Biochemist: A binder here must cover a largely helical surface where greasy side chains lie among acidic ones, without stranding charges away from water. The target is Gene 55 protein: MSILTTAEEIINGQRAQDYGDAKENHERIATLWGAYKRGVEFTPEDVAVMMILLKIARFMENGYHQDTVVDIAGYAGVLEKMQLPEDERYPKGPRQWDTLLDVPADVKTVTNATGVKWIYYPNGLHHTKVGKRRWSGGNASSHEERMRGPFTEVAE

The starting design is a 65-residue minibinder: SRSSSEERRALLALAEAFRNVKEYLEKRGDESSEVLRVLKEAFEEIKEYFAESGNPEVKEIVLSL

Modelled complex:
Amino acid sequence: MSILTTAEEIINGQRAQDYGDAKENHERIATLWGAYKRGVEFTPEDVAVMMILLKIARFMENGYHQDTVVDIAGYAGVLEKMQLPEDERYPKGPRQWDTLLDVPADVKTVTNATGVKWIYYPNGLHHTKVGKRRWSGGNASSHEERMRGPFTEVAE
Amino acid sequence: SRSSSEERRALLALAEAFRNVKEYLEKRGDESSEVLRVLKEAFEEIKEYFAESGNPEVKEIVLSL
């Protein structure tokens, strides 16, 4: 059990940004390979597998080098994350919306781009109607500042 | 020279990587493919490399894989 956890810890040490960059690069490589090898459609997953094969060949020729192992583990991590549903690939950030109108009914509290806190209406003396919902809060130095998106979900 | 902790981590990372590739190929329905055969042979050679290090902990991991 800890053996599998150790390998996963190496892979999951990558940031979500590093995964996104790698996936985009794999998509670009797949497009280039498909343009070169006509009649074959490459996927980003195919790219990851073929890069792993390249690094394994390097290992078999040159023996152990830490960067070879790190590269193999990195490509395998990208491959694994591609197999996951998007909402499971990396830790979710808080949800965001451009306007209060876009905020789903299940969200009670958001903070706007300037740090202004908005609470779905129950009790405030100050409220703003946006669509069918009333929001309490939004105090700021100006109306523009309190309404500036994006609006970020605040966990309870 | 490399520490036994480094060798252990490297071997485990490689084992996980091979598992991920194997699972991907199996999902694709390519279980009997030449690629899977070559990967299995390569991983056996890599395990042999680590077993030759003389580290008992690493050798025990090789035997479990």

Structural biologist: Every structure and binding outcome we discuss is a prediction from a modelled interface, and none is measured.

Biochemist: The first round is I46M, in the binder's second helix. What does I46 touch, and does methionine help?

Structural biologist: The start has no reliable placement on the target, so I can't assign contacts. Predicted binding is about the same, and the variant's placement is just as uncertain. The start remains the running best.

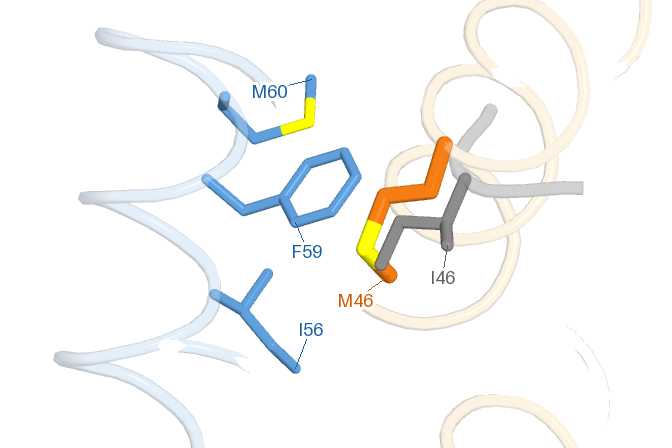
Binder swap I46M, with the old side chain gray, the new one orange, and target residues I56, F59 and M60 blue. Each close-up shows one of several predicted models, with close polar atoms joined by dashes; the discussion ignores those that don't recur across predictions.

Biochemist: What about A17S/F18V, in the first helix, again with no contacts to go on?

Structural biologist: The pair is expected to help and becomes the running best. The binder now settles into place, with S17 grazing target I72, A73 and A76, and V18 making no lasting contact. Shedding the bulky ring may let the helix seat, but neither swap is tested alone.

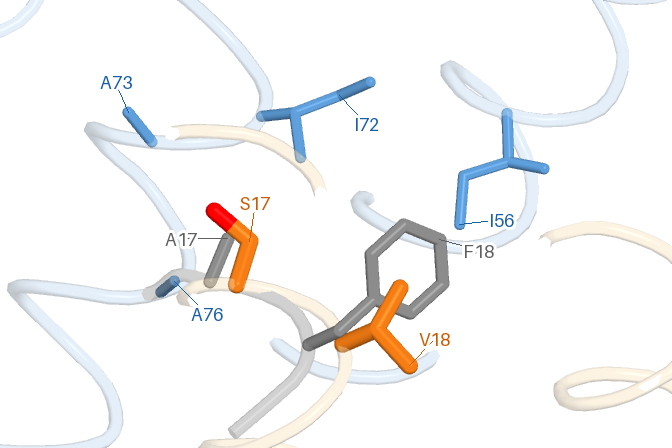
A17S/F18V with target I56, I72, A73 and A76.

Biochemist: Binder L14, in the first helix, rests against target F59, V69 and I72. What does L14A do?

Structural biologist: It is predicted to bind worse, and the placement becomes uncertain. Alanine is probably too short to fill that hydrophobic patch.

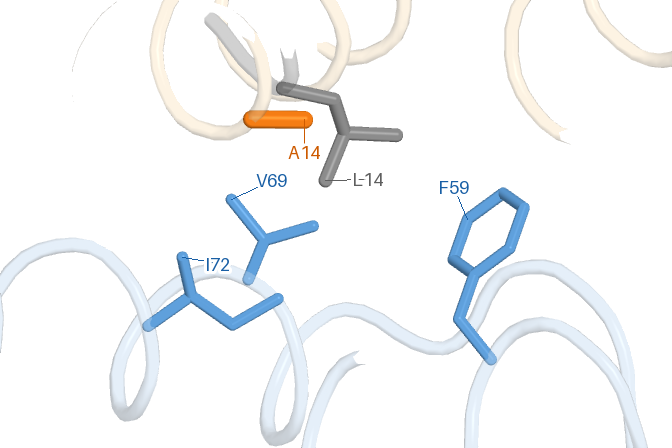
L14A with target F59, V69 and I72.

Biochemist: Further along, binder Y24 lies against target E45, V49, L79 and Q83. How does Y24F fare?

Structural biologist: Expected binding hardly changes, so tyrosine stays. Phenylalanine keeps the same partners, though binder V21 loses contact with target V49. The ring seems to matter more than its hydroxyl.

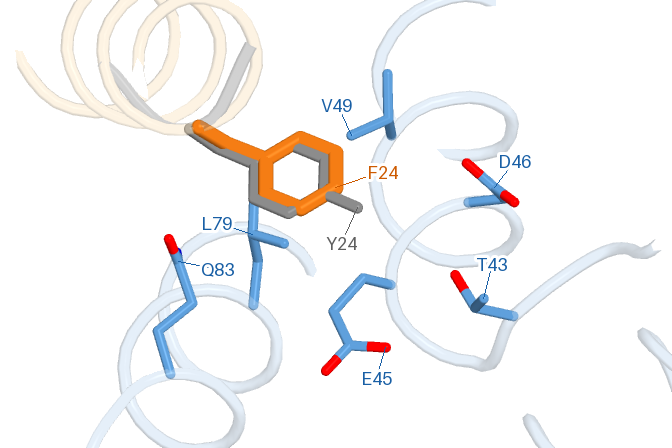
Y24F with target E45, V49, L79 and Q83.

Biochemist: Binder K27 brushes target Q83 from the first helix, and binder F50 meets target F59 from the second. And K27N/F50Y?

Structural biologist: That is predicted to bind far worse. No dependable arrangement emerges, so I can't separate losing the lysine's charge and reach from adding a hydroxyl to the ring.

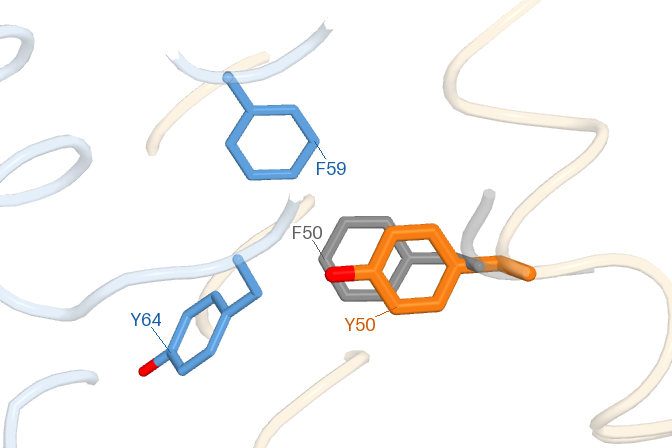
F50Y with target F59 and Y64.

Biochemist: With those same contacts in play, what about K27F/F50N?

Structural biologist: It is expected to hurt badly, again leaving no clear placement. Asparagine would give up an aromatic contact with target F59, but replacing the lysine could also be responsible.

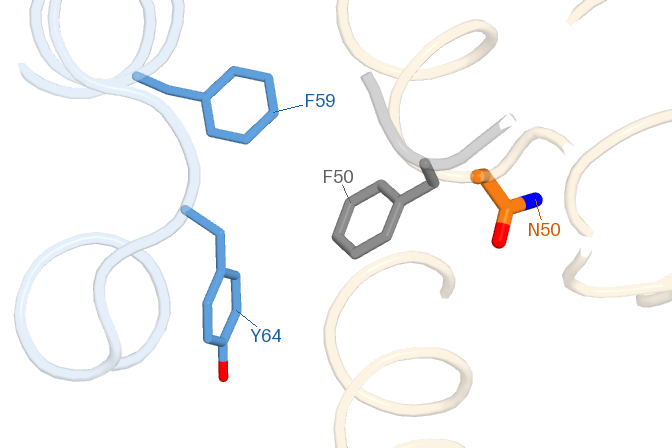
F50N with target F59 and Y64.

Biochemist: V21I adds one carbon where the first helix meets target V49 and I52. What happens?

Structural biologist: The design is predicted to bind worse and no longer docks convincingly. Both side chains are greasy and branched, so I suspect the space is too snug for isoleucine.

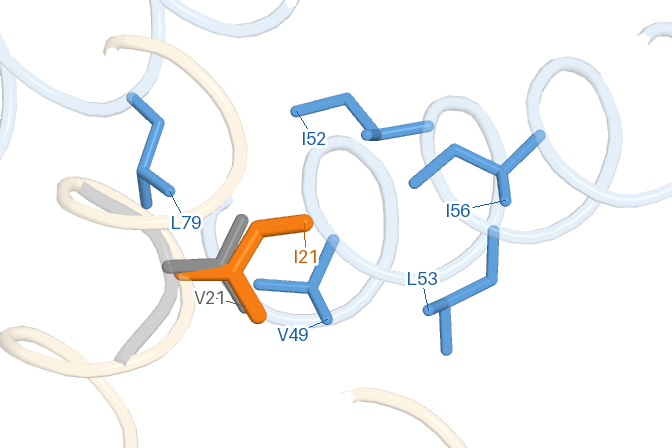
V21I with target V49, I52, L53, I56 and L79.

Biochemist: Binder A13 makes only glancing contact with target I3, L4 and V69. What of A13P?

Structural biologist: Proline is expected to hurt, and its contacts can't be assigned. It lacks the backbone NH needed for helical hydrogen bonding, so it probably distorts the first helix right beside binder L14.

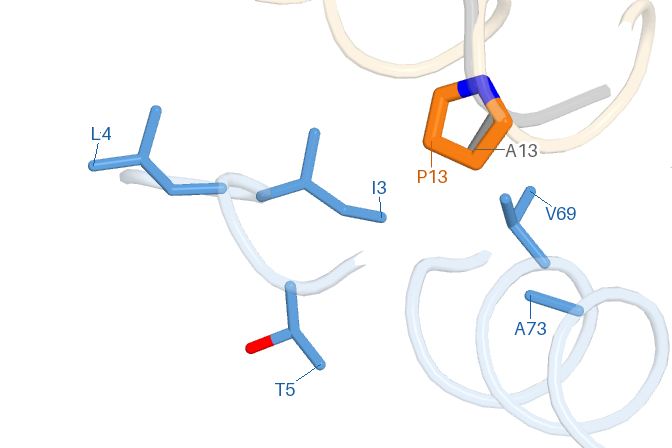
A13P with target I3, L4 and V69.

Biochemist: Y24H/K27Y changes the ring against target E45, V49, L79 and Q83, plus the lysine skimming Q83. How does that go?

Structural biologist: It is predicted to bind worse, with no settled position. Histidine, smaller and more polar, may cover target V49 and L79 poorly, though either swap could carry the cost.

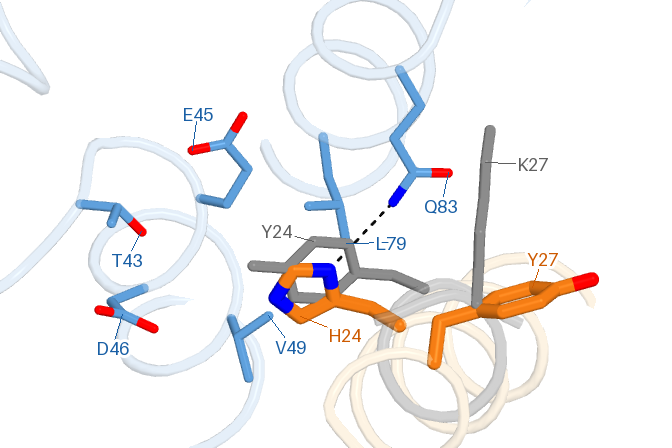
Y24H/K27Y with target E45, V49, L79 and Q83.

Biochemist: Early in the first helix, binder R9 touches target S2, a loop residue. What does reversing the charge with R9D do?

Structural biologist: It is expected to help, and joins A17S/F18V in the running best. Aspartate sits against target L4 instead. No salt bridge appears, so the contacts explain little; a negative charge may simply suit the helix's amino-terminal end.

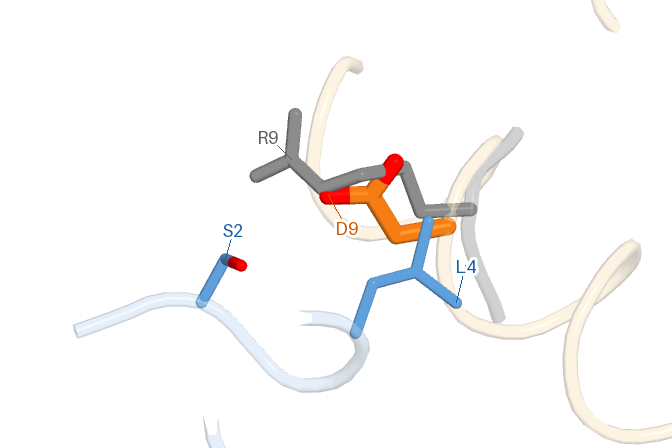
R9D with target S2 and L4.

Biochemist: Binder R2, in the opening loop, has no consistent partner. And R2I?

Structural biologist: This one is predicted to bind better and is carried forward. Isoleucine leans on target Y64, and binder Y49 gains a hydrogen bond to that residue's backbone. A greasy side chain against the ring plausibly steadies the binder on this target loop.

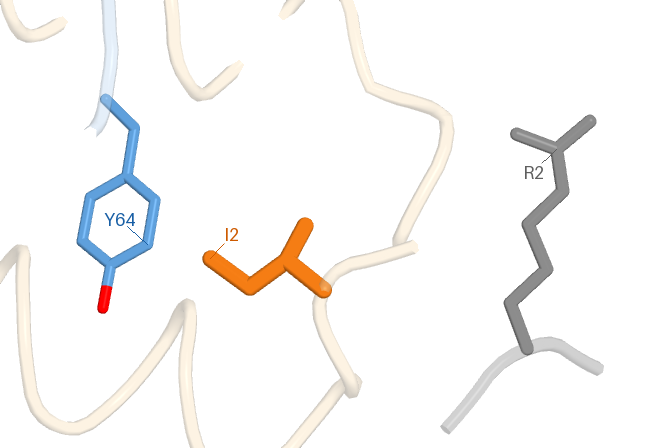
R2I with target Y64, the old binder laid onto the new pose.

Biochemist: Binder E6, in the first helix, both presses on target Y64 and hydrogen-bonds to it. What about E6Y?

Structural biologist: The swap is expected to hurt a great deal. Tyrosine only skims target M1, I3, Y64 and Q66, while binder Y49 loses its contact with target G63 and its bond to the Y64 backbone. The ring apparently can't reproduce glutamate's hydrogen-bonding geometry, and the disturbance spreads.

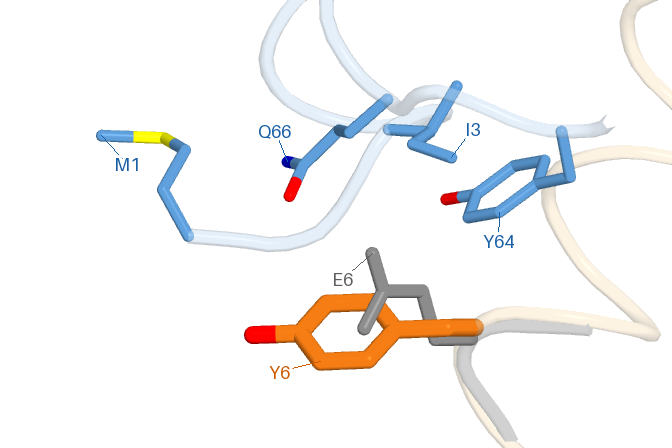
E6Y with target M1, I3, Y64 and Q66.

Biochemist: Binder A10 tucks against target Y64 and V69, and binder F50 against target F59. What comes of A10S/F50Y?

Structural biologist: Predicted binding is essentially level, so neither is kept. Both new residues retain those partners, although binder Y49 again loses its G63 contact and Y64 backbone bond on the target. Serine is presumably small enough to fit. Tolerance of F50Y casts suspicion on K27N in the earlier pair, though the background differs.

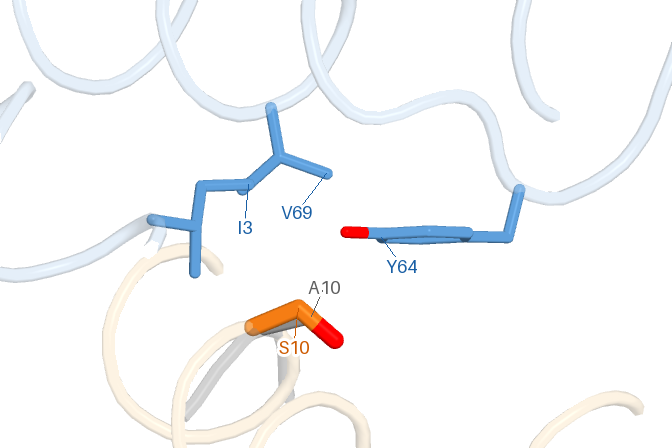
A10S with target I3, Y64 and V69.

Biochemist: A10F/I46W enlarges that same alanine by target Y64 and V69, and the isoleucine resting on target F59. Does it help?

Structural biologist: It is predicted to bind far worse, and no trustworthy complex forms. One or both rings probably overcrowd a close fit.

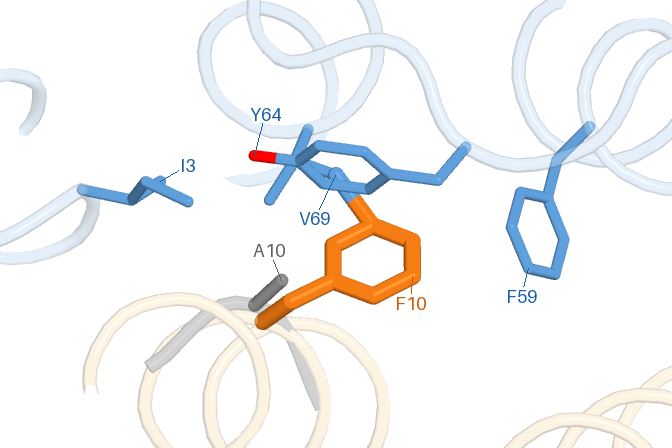
A10F with target I3, F59, Y64 and V69.

Biochemist: E6Q/Y24K alters the glutamate bonded to target Y64 and the ring over target E45, V49, L79 and Q83. What's the result?

Structural biologist: Together they are expected to hurt severely, leaving the placement unresolved. Lysine might reach nearby acids but offers no flat packing face, and neutral glutamine may accept a hydrogen bond less well. Their shares can't be separated.

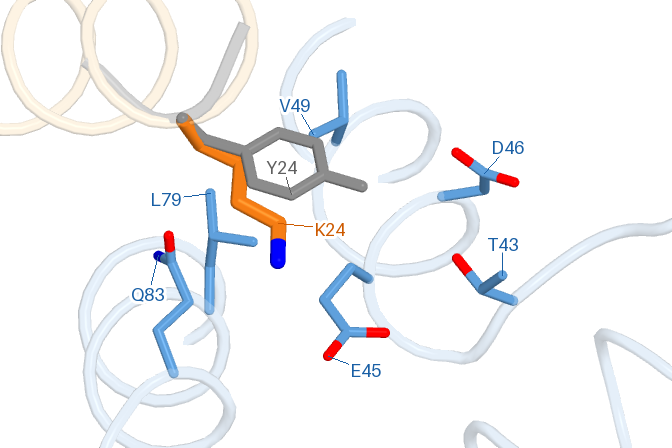
Y24K laid onto the earlier design's pose, with target E45, D46, V49, L79 and Q83.

Biochemist: Binder S17 only grazes target I72, A73 and A76. What does S17W do?

Structural biologist: The variant is predicted to bind much worse. Tryptophan does nestle against target I52, I56, I72 and A76, but target Y64 loses its packing with binder E6 and its backbone bond with binder Y49. The bulk likely levers the binder away from that loop.

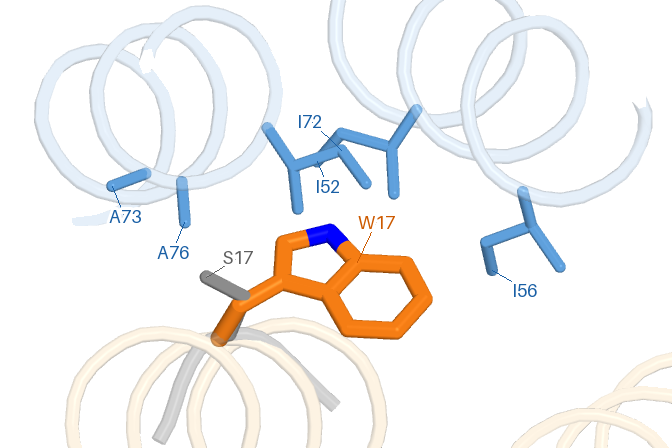
S17W with target I52, I56, I72, A73 and A76.

Biochemist: Its neighbour, binder E16, has no steady partner on the target. How about E16R?

Structural biologist: Arginine is expected to help and enters the running best. It forms salt bridges with target E8 and E80 and lies along target I11, while binder N20 gains a hydrogen bond to the backbone of target A76. A long, positive side chain probably turns repulsion from those acids into attraction.

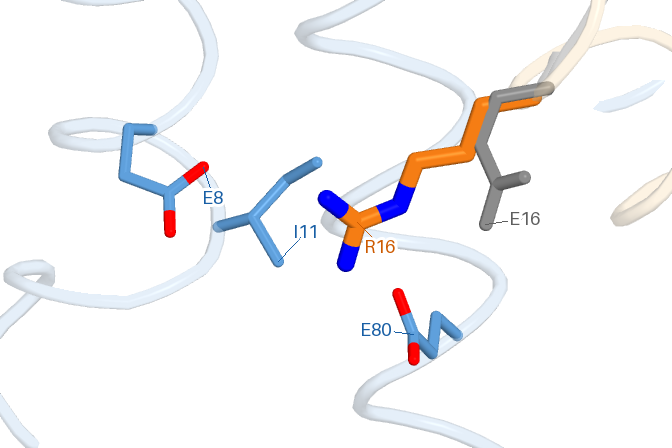
E16R with target E8, I11 and E80.

Biochemist: Which design is best overall?

Structural biologist: The one carrying R2I/R9D/E16R/A17S/F18V, which has a confidently modelled interface and is predicted to bind far better than the start: SISSSEERDALLALARSVRNVKEYLEKRGDESSEVLRVLKEAFEEIKEYFAESGNPEVKEIVLSL

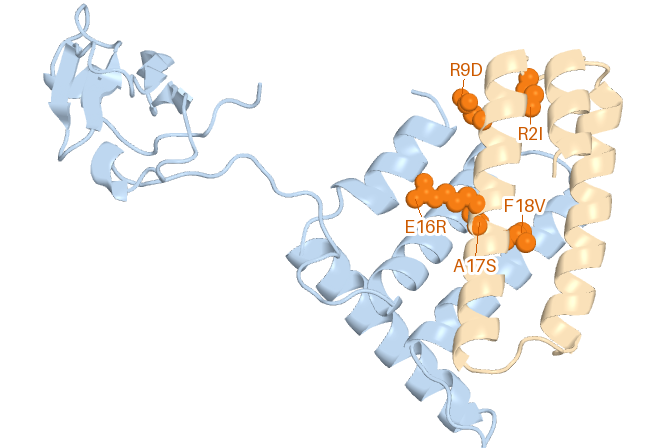
The whole final complex, target pale blue and binder pale orange, with side chains that differ from the start as orange spheres.

Biochemist: So what does this target want from a binder?

Structural biologist: The predictions favor a closely fitted hydrophobic face with polar anchors around it. On the binder's first helix, that means a small residue at 10, leucine at 14, little bulk at 17, valine at 21, and tyrosine or phenylalanine at 24. From the second helix, I46, Y49 and F50 gather around target F59, while binder V35 and A42, never varied, cover target L53 and M60.

Target Y64 is best served by greasy I2 and hydrogen bonds from E6 and Y49 on the binder. The target's acids pair with arginines: binder R16 with E8 and E80, and binder R28, also unvaried, with D46. At binder position 9, though, aspartate is preferred to arginine.

The predictions argue against proline within the first helix, trimming binder L14, enlarging V21, or putting large rings at 6 or 17. Replacing binder K27 deserves caution too, although it only changes in pairs. Extra contact at one position is a poor trade if it loosens the hold on target Y64.